Side-chain changes in a minibinder against an Aeromonas acyltransferase

The target is an acyltransferase from Aeromonas.

Target sequence: MNKIRLWLRNKIYCQPGNEINISGRVRVRRCKISLKGHGCSLTLHPDVNLRGVNIEIDGINCHINIGANTVVGENTYLSCRERDISLTIGDYCMFSRNVKVMTSDGHDIIRSGERMNYAKNITIGNKVWLADGVVVLKGGDIGDGCVIGINSVVTNKVQGNTVAVGCPAREVSKNVSWRKELTY

Starting binder sequence: SFDDEDKEDDDPLTEEAVERELARAKARDAGISAADLMEQIAYFEQMMASMNPEEQSLVRLAMRLRMQ

Predicted complex (target, then binder):
């Protein structure tokens, strides 16, 4: 995608010292993309398709990477904040509508005079399906081929090729796969 | 995946294409704050540093049209 078309089709804020890296053709429209801070980056791999997505990166050395052929639906929010934090999404993922992926809680939780809720990386593998309204919180680690059920909340590791549901999400089926073609 | 914009990605980026893209953007964004506009202009300036003269001319056209 031409950088000028990218800017014309989206609302983009990228403070100096941060980068938006696009590798090959992408489809990005009706997005709000905000990079603030220093040494931060957004990287989009070939055939990424983003529609009505809100992306916020704000911190020091924070990175969002979205793998090839991944599709992200309307009203999805991706946030990577604080320091030395990565939000990594693999190839061939399908995020439905109203998904939230957040590496930071946004406010401090103090225990015995010490902050206890620092940001943590999020890793989402390849061929992951996040259904409508799924939330992935700091430290979420979703293996390849997973399906996360509607309105579920992931807070830690989900083994590859499983279906997980609930808050917090728990495995309900193993040794599964999924495909993007609509049923009827 | 049904936006007409996808069909145009391979077309040459011309002044007419820039005008068409801006008309769509204005229809999408009924109001844009002065702060939002100023941040987008800063991104334009950063983007132009890596562009050839023809691309820079199109960016300057887009900036002028956004300020109207």

Nothing here has been measured: every structure and every effect on binding is a computed prediction.

After the binder changes D3Q and E55D, the predicted affinity for the target is far lower than that of the starting design. The binder's loop residue Asp3 forms salt bridges with target Arg29 and Arg30, while its Glu55, in helix 4, only grazes target Asn2 and Ile4. The variant cannot be placed reliably on the target. Removing a negative charge beside arginines is a plausible cause, though neither change is tested alone. The start remains the running best.

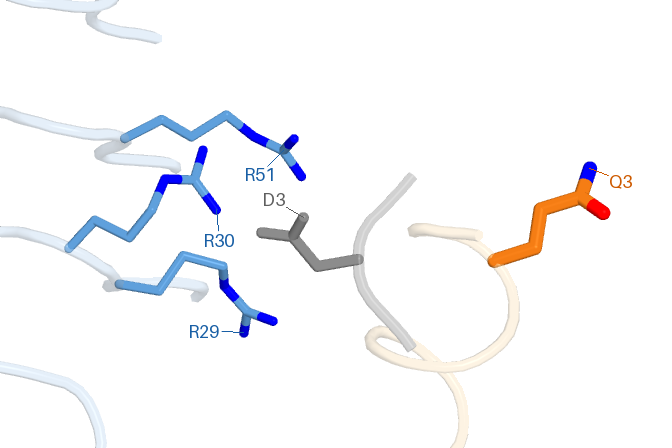
D3Q laid onto the earlier design's pose near target Arg29, Arg30 and Arg51, with the old side chain gray, the new one orange and target residues blue. Only one of the repeated predictions is pictured each time, with dashes for its possible hydrogen bonds; the text follows the consensus of the predictions, so the two can differ.

The pair F44M and V59A seems to help predicted binding greatly. In binder helix 3, Phe44 rests against target Trp7, whereas Met44 reaches both Trp7 and Ile4. In helix 4, Ala59 keeps the valine's contact with target Ile4. Binder Ile41 and Met63 also close in on target Trp7, and binder Gln40 gains a hydrogen bond to the target's Ile12 backbone, although some contacts elsewhere lapse. Less bulky side chains may let the helices settle around this hydrophobic patch. Both changes are carried forward.

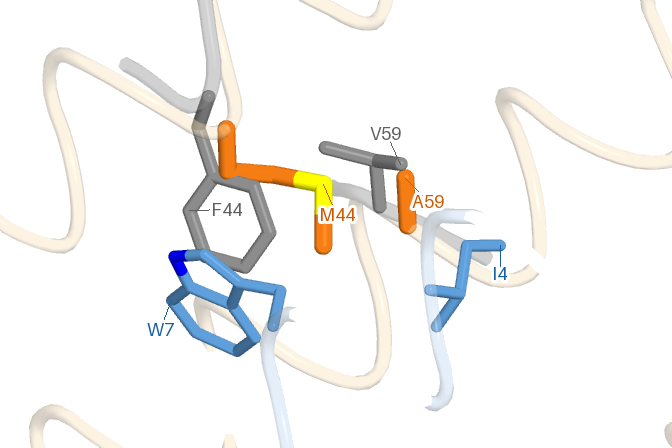
F44M and V59A beside target Ile4 and Trp7.

E8N with S50D is predicted to leave the binder about as potent at binding as the running best. In binder helix 1, Glu8 makes a backbone hydrogen bond to target Arg5, which Asn8 hardly reaches. In helix 3, Ser50 hydrogen-bonds to target Lys3, whereas Asp50 finds no lasting partner. These bonds may be dispensable, or offset by gains such as a salt bridge from binder Asp6 to target Arg9. Neither change is kept.

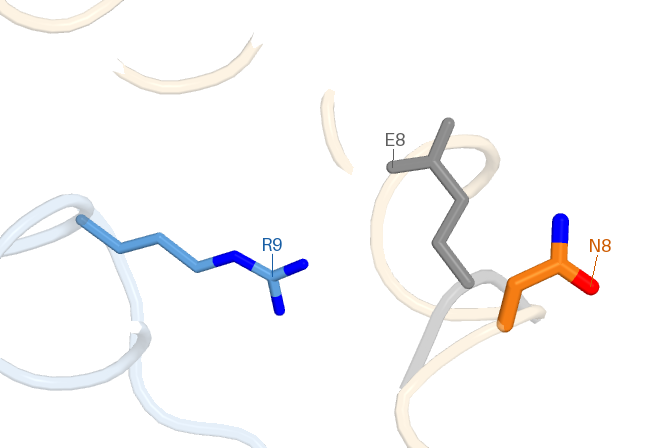
E8N beside target Arg9.

After L13T and M47Y, the computed affinity is far lower. The binder's loop residue Leu13 lies against target Ile4 and Arg5, but Thr13 meets target Met1 instead. In helix 3, Met47 touches target Lys3 and Trp7, and Tyr47 retains only Lys3. Both changes withdraw packing from the hydrophobic patch, which may explain the loss, and both are dropped.

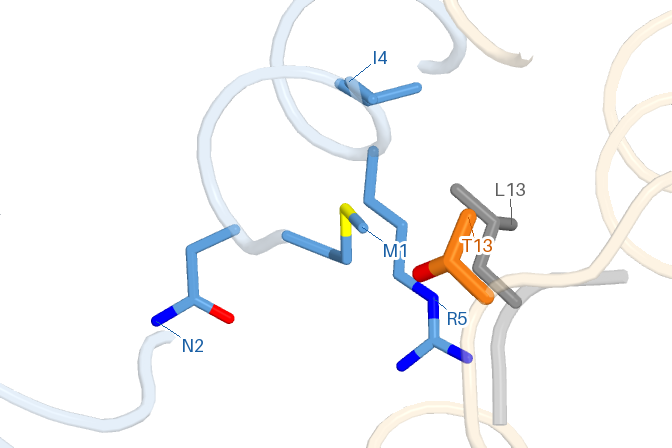
L13T with target Met1, Asn2, Ile4 and Arg5.

The combination of E21D and Q46R seems not to matter for predicted binding. In binder helix 2, Glu21 forms salt bridges with target Arg5 and Arg9; the shorter Asp21 preserves the packing but bridges only to Arg9. In helix 3, Arg46 keeps the glutamine's contact with target Pro16 and adds a hydrogen bond to the target's Cys14 backbone. A loss and a gain may cancel, or both may be minor. The running best stands.

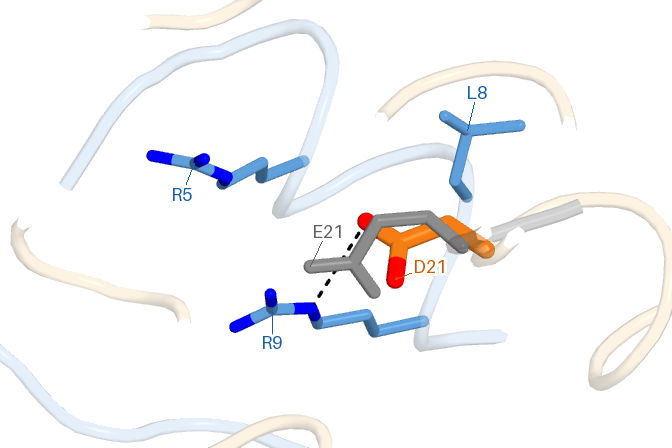
E21D with target Arg5, Leu8 and Arg9.

E8D and R28E are expected to leave binding potency about level with the running best. Binder Asp8 trades a backbone hydrogen bond to target Arg5 for a salt bridge with target Arg9. In helix 2, Arg28 hydrogen-bonds to the target backbone at Leu8 and Arg9 and packs nearby, while Glu28 makes just a backbone hydrogen bond to target Lys11. A new salt bridge from binder Glu5 to target Arg29 may help compensate. The pair is set aside.

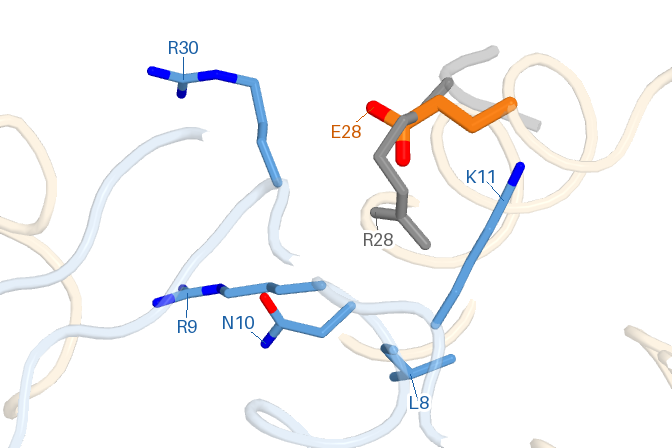
R28E with target Leu8, Arg9, Asn10, Lys11 and Arg30.

After E8D and E39Q, the modelled affinity is about the same. Binder Asp8 again pairs with target Arg9, this time keeping the backbone hydrogen bond to target Arg5. In helix 3, Gln39 leans on target Tyr13 just as Glu39 does, so that contact appears not to need a charge. The added charge pairing brings no net benefit, and neither change is retained.

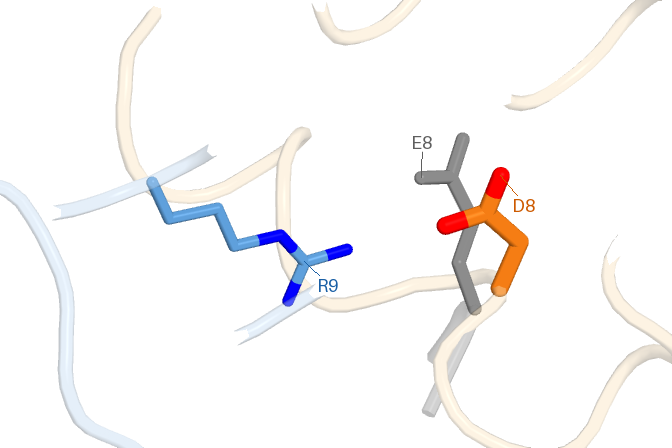
E8D beside target Arg9.

Q46F alone seems to make no difference to predicted binding. Binder Gln46 touches target Pro16, while Phe46 makes no stable contact with the target. The glutamine's packing therefore probably contributes little, and an aromatic ring finds nothing to exploit here. The running best keeps Gln46.

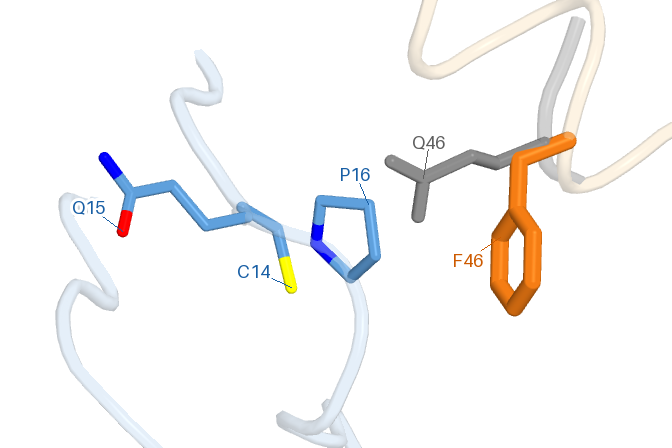
Q46F near target Cys14, Gln15 and Pro16.

L13Q and Q40M are predicted to make the binder far less potent at binding than the running best. Binder Leu13 covers target Ile4 and Arg5, and Gln40, in helix 3, packs against target Trp7 and Lys11 while hydrogen-bonding to the target's Ile12 backbone. No dependable bound arrangement emerges for the variant. One change makes a hydrophobic contact polar and the other removes a hydrogen-bonding amide, so either could be responsible. Both are discarded.

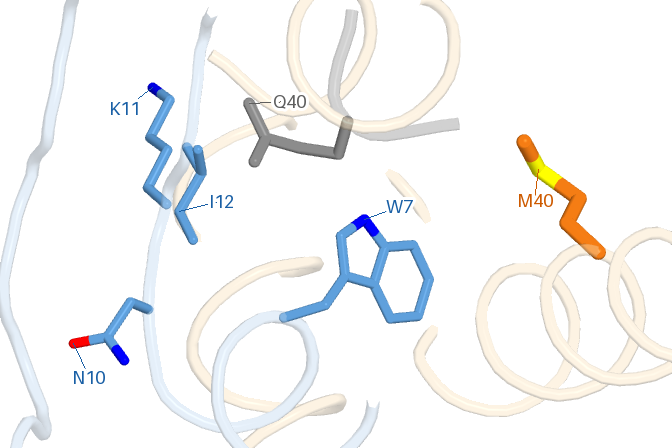
Q40M laid onto the earlier design's pose, with target Trp7, Asn10, Lys11 and Ile12.

After Q40D alone, the predicted affinity is lower. Binder Asp40 preserves the contacts with target Trp7 but loses the packing against target Lys11 and the hydrogen bond to the target's Ile12 backbone. Aspartate is shorter than glutamine and its charged side chain cannot donate a hydrogen bond, which suggests that reach and a donor group both matter here. Gln40 stays.

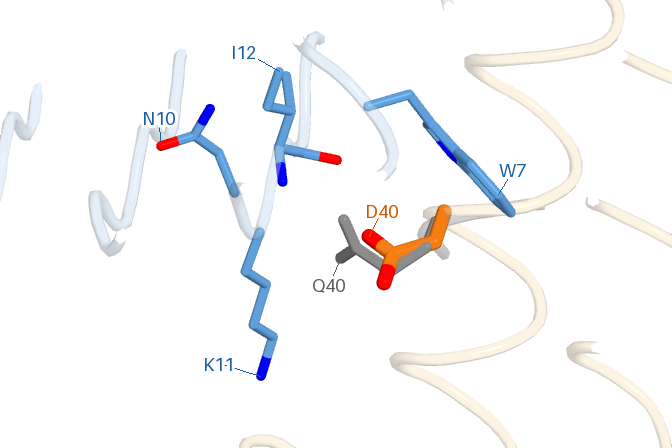
Q40D with target Trp7, Asn10, Lys11 and Ile12.

Q46R together with M47Q seems to help modelled binding. Binder Arg46 again adds a hydrogen bond to the target's Cys14 backbone while staying against target Pro16. Binder Gln47 merely brushes target Lys3, giving up the methionine's packing there and on target Trp7. The arginine's bond is a tempting explanation, but Q46R brings no net gain alongside E21D, so the credit belongs to the pair. This design becomes the running best.

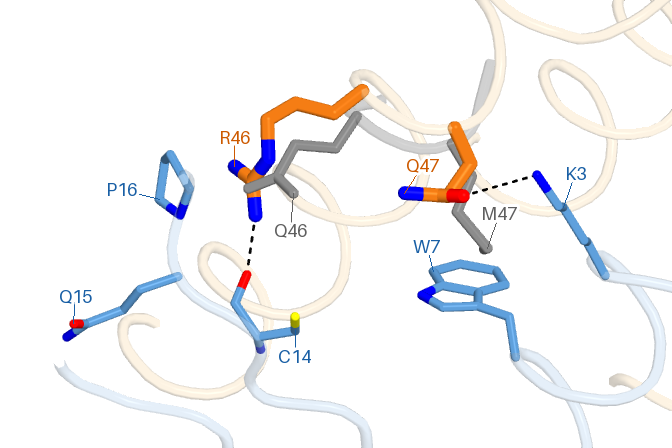
Q46R and M47Q with target Lys3, Trp7, Cys14, Gln15 and Pro16.

M44L is expected to render the binder more potent at binding than the running best. In this background binder Met44 contacts only target Trp7, whereas Leu44 lies against target Ile4 as well. Elsewhere, binder Asp29 gains a salt bridge with target Lys11, and binder Gln40 a hydrogen bond to target Tyr13. Leucine, less flexible than methionine and smaller than phenylalanine, probably fits this patch more snugly. It is carried forward.

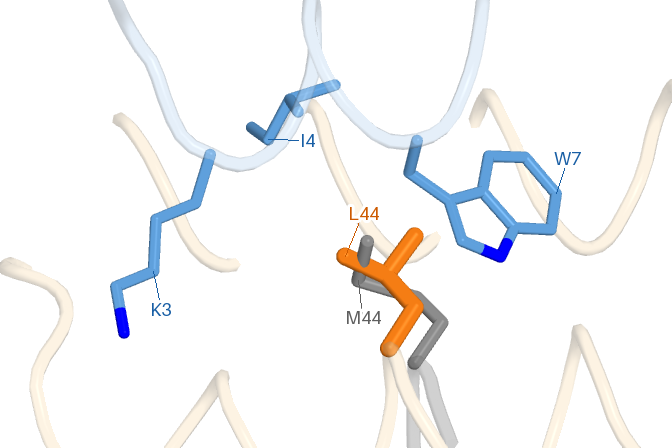
M44L with target Lys3, Ile4 and Trp7.

After V18R and L44F, the computed affinity is far lower. Binder Val18, in helix 2, sits at the edge of target Leu8, and binder Leu44 spans target Ile4 and Trp7. The variant's position on the target is too uncertain to assign contacts. A poor fit for phenylalanine would agree with the earlier designs, but an arginine approaching this positively charged surface could also hurt. Neither change is adopted.

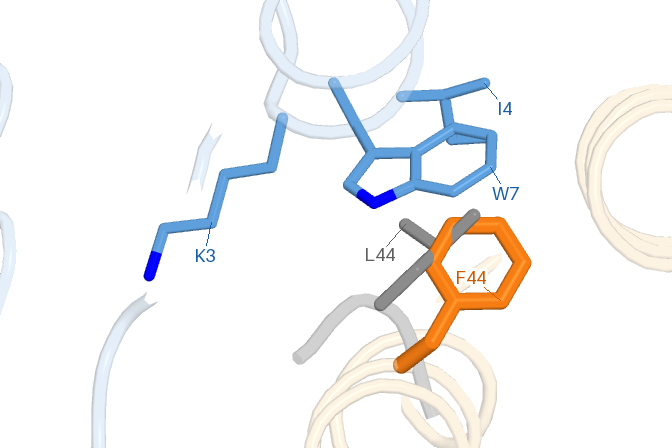
L44F with target Lys3, Ile4 and Trp7.

The pair A25M and R46K seems to hurt predicted binding. In binder helix 2, Met25 packs against target Leu8, which Ala25 scarcely reaches. Binder Lys46 loses the arginine's hydrogen bond to the target's Cys14 backbone and most of its contact with target Pro16. Positive charge alone thus does not reproduce those contacts, although the larger methionine may share the blame. The running best is unchanged.

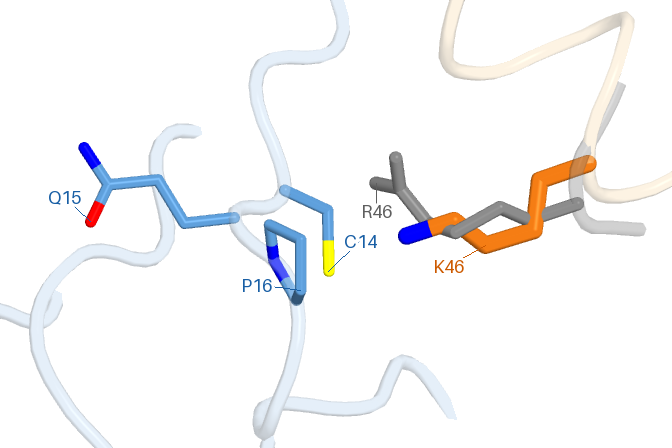
R46K near target Cys14, Gln15 and Pro16.

L22K and D29N, both in helix 2, are predicted to leave the binder far less potent at binding. Binder Leu22 rests on target Leu8, but Lys22 holds no consistent contact. Binder Asp29 forms a salt bridge with target Lys11, which neutral Asn29 only skims. Both changes make the binder more positive against a basic surface, perhaps explaining why its Asp3 and Glu21 also lose salt bridges. Both are rejected.

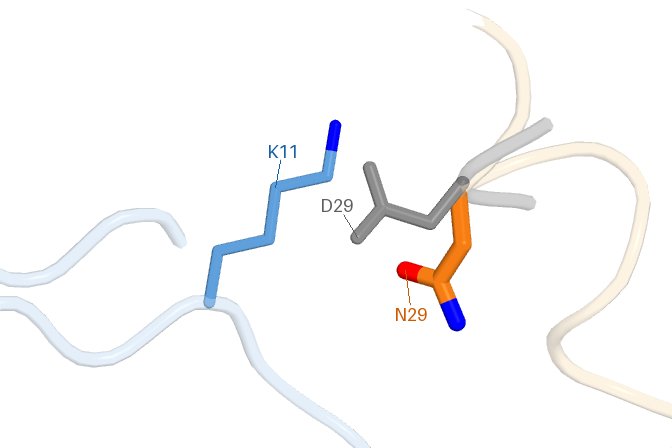
D29N beside target Lys11.

After E5L and Y43Q, the modelled affinity is far lower. In binder helix 1, Glu5 packs against target Arg9 and makes a backbone hydrogen bond to it; Leu5 does neither. In helix 3, Tyr43 covers target Ile12, Cys14 and Ile20. Gln43 gains contact with target Trp7 and a hydrogen bond to the target's Cys14 backbone, but no longer reaches Ile20. Losing the broad ring, the hold on Arg9, or both may account for the drop. The pair is not kept.

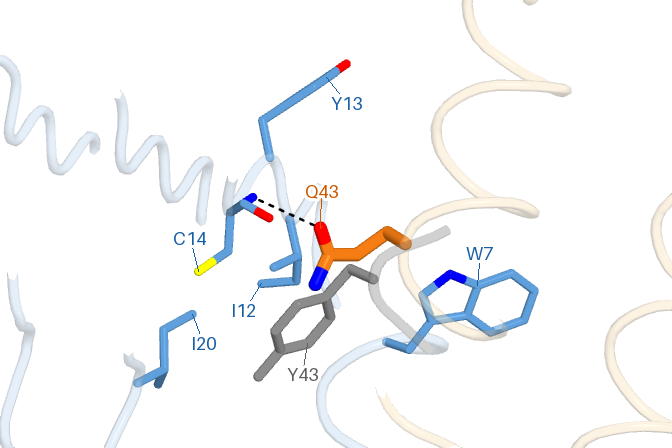
Y43Q with target Trp7, Ile12, Tyr13, Cys14 and Ile20.

E5A with L22V seems to help predicted binding. Binder Ala5 keeps the glutamate's packing and backbone hydrogen bond with target Arg9, so these need no acidic side chain. Binder Val22 makes less contact with target Leu8 than leucine does, while binder Arg28 gains packing against target Asn10 and Lys11. The contacts do not clearly explain the improvement. Both changes enter the running best.

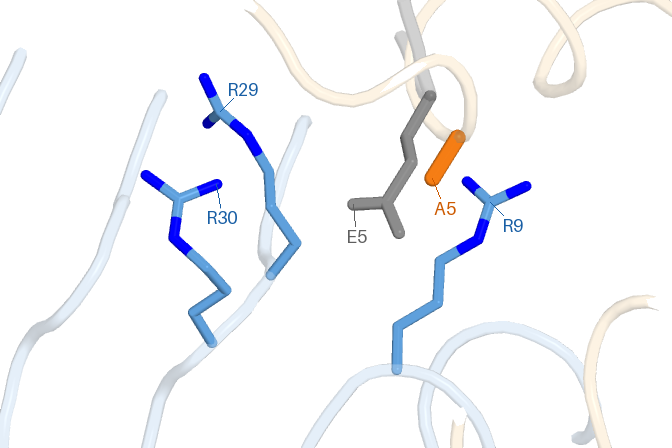
E5A with target Arg9, Arg29 and Arg30.

A5D and Q40M are expected to render the binder far less potent at binding than the running best. Binder Ala5 sits against target Arg9, and binder Gln40 hydrogen-bonds to and packs against target Tyr13. The variant has no trustworthy placement on the target. Q40M again accompanies a large loss, consistent with a need for the amide, but the effect of A5D cannot be separated from it. Neither is carried forward.

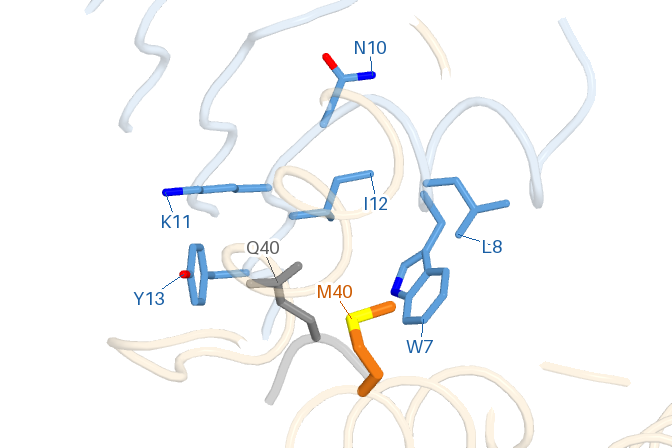
Q40M laid onto the earlier design's pose, with target Trp7, Leu8, Asn10, Lys11, Ile12 and Tyr13.

The best design overall differs from the start by E5A, L22V, F44L, Q46R, M47Q and V59A. It is predicted to bind far better than the start, and its interface is modelled with confidence.

Final binder sequence: SFDDADKEDDDPLTEEAVEREVARAKARDAGISAADLMEQIAYLERQMASMNPEEQSLARLAMRLRMQ

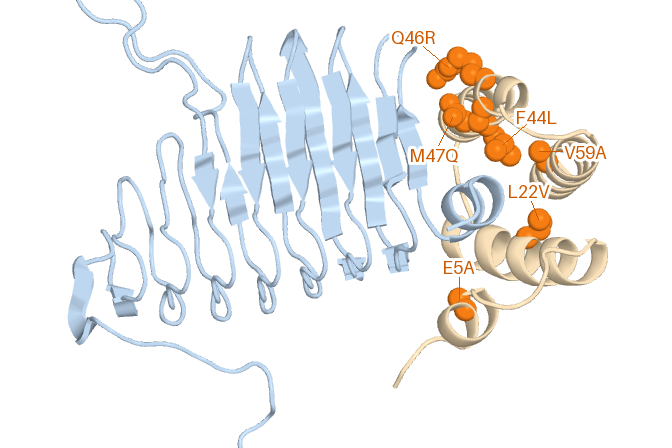
The whole final complex, with the target pale blue, the binder pale orange and side chains that differ from the start as orange spheres.

The predictions favor a binder that fits hydrophobic side chains closely around the target's helical Ile4, Trp7 and Leu8. At binder position 44, leucine outperforms methionine, and both comparisons involving phenylalanine go against it, though each includes another change. Binder Leu13, Met51 and Ala59 cover target Ile4, while binder Ile41, Met63 and Arg66 help enclose target Trp7.

Along the adjoining target strand and loop, the predictions favor glutamine at binder position 40, where a long hydrogen-bonding side chain does better than aspartate. Paired changes also support an aromatic binder Tyr43 over target Ile12, Cys14 and Ile20, and binder Arg46, accompanied by Gln47, reaching the target's Cys14 backbone. Around this core, the favored binder is acidic: its Asp6, Asp9, Asp10, Glu21 and Asp29 pair with the target's arginines and Lys11. Alanine at binder position 5 and valine at 22 do well together.

The predictions argue against polar replacements for binder Leu13 or Tyr43, aspartate or methionine at 40, lysine at 46, leucine or aspartate at 5, neutralizing Asp3 or Asp29, and positive charges at 18 or 22. Apart from Q40D, each of these warnings comes from a paired change and is therefore less certain for the individual residue.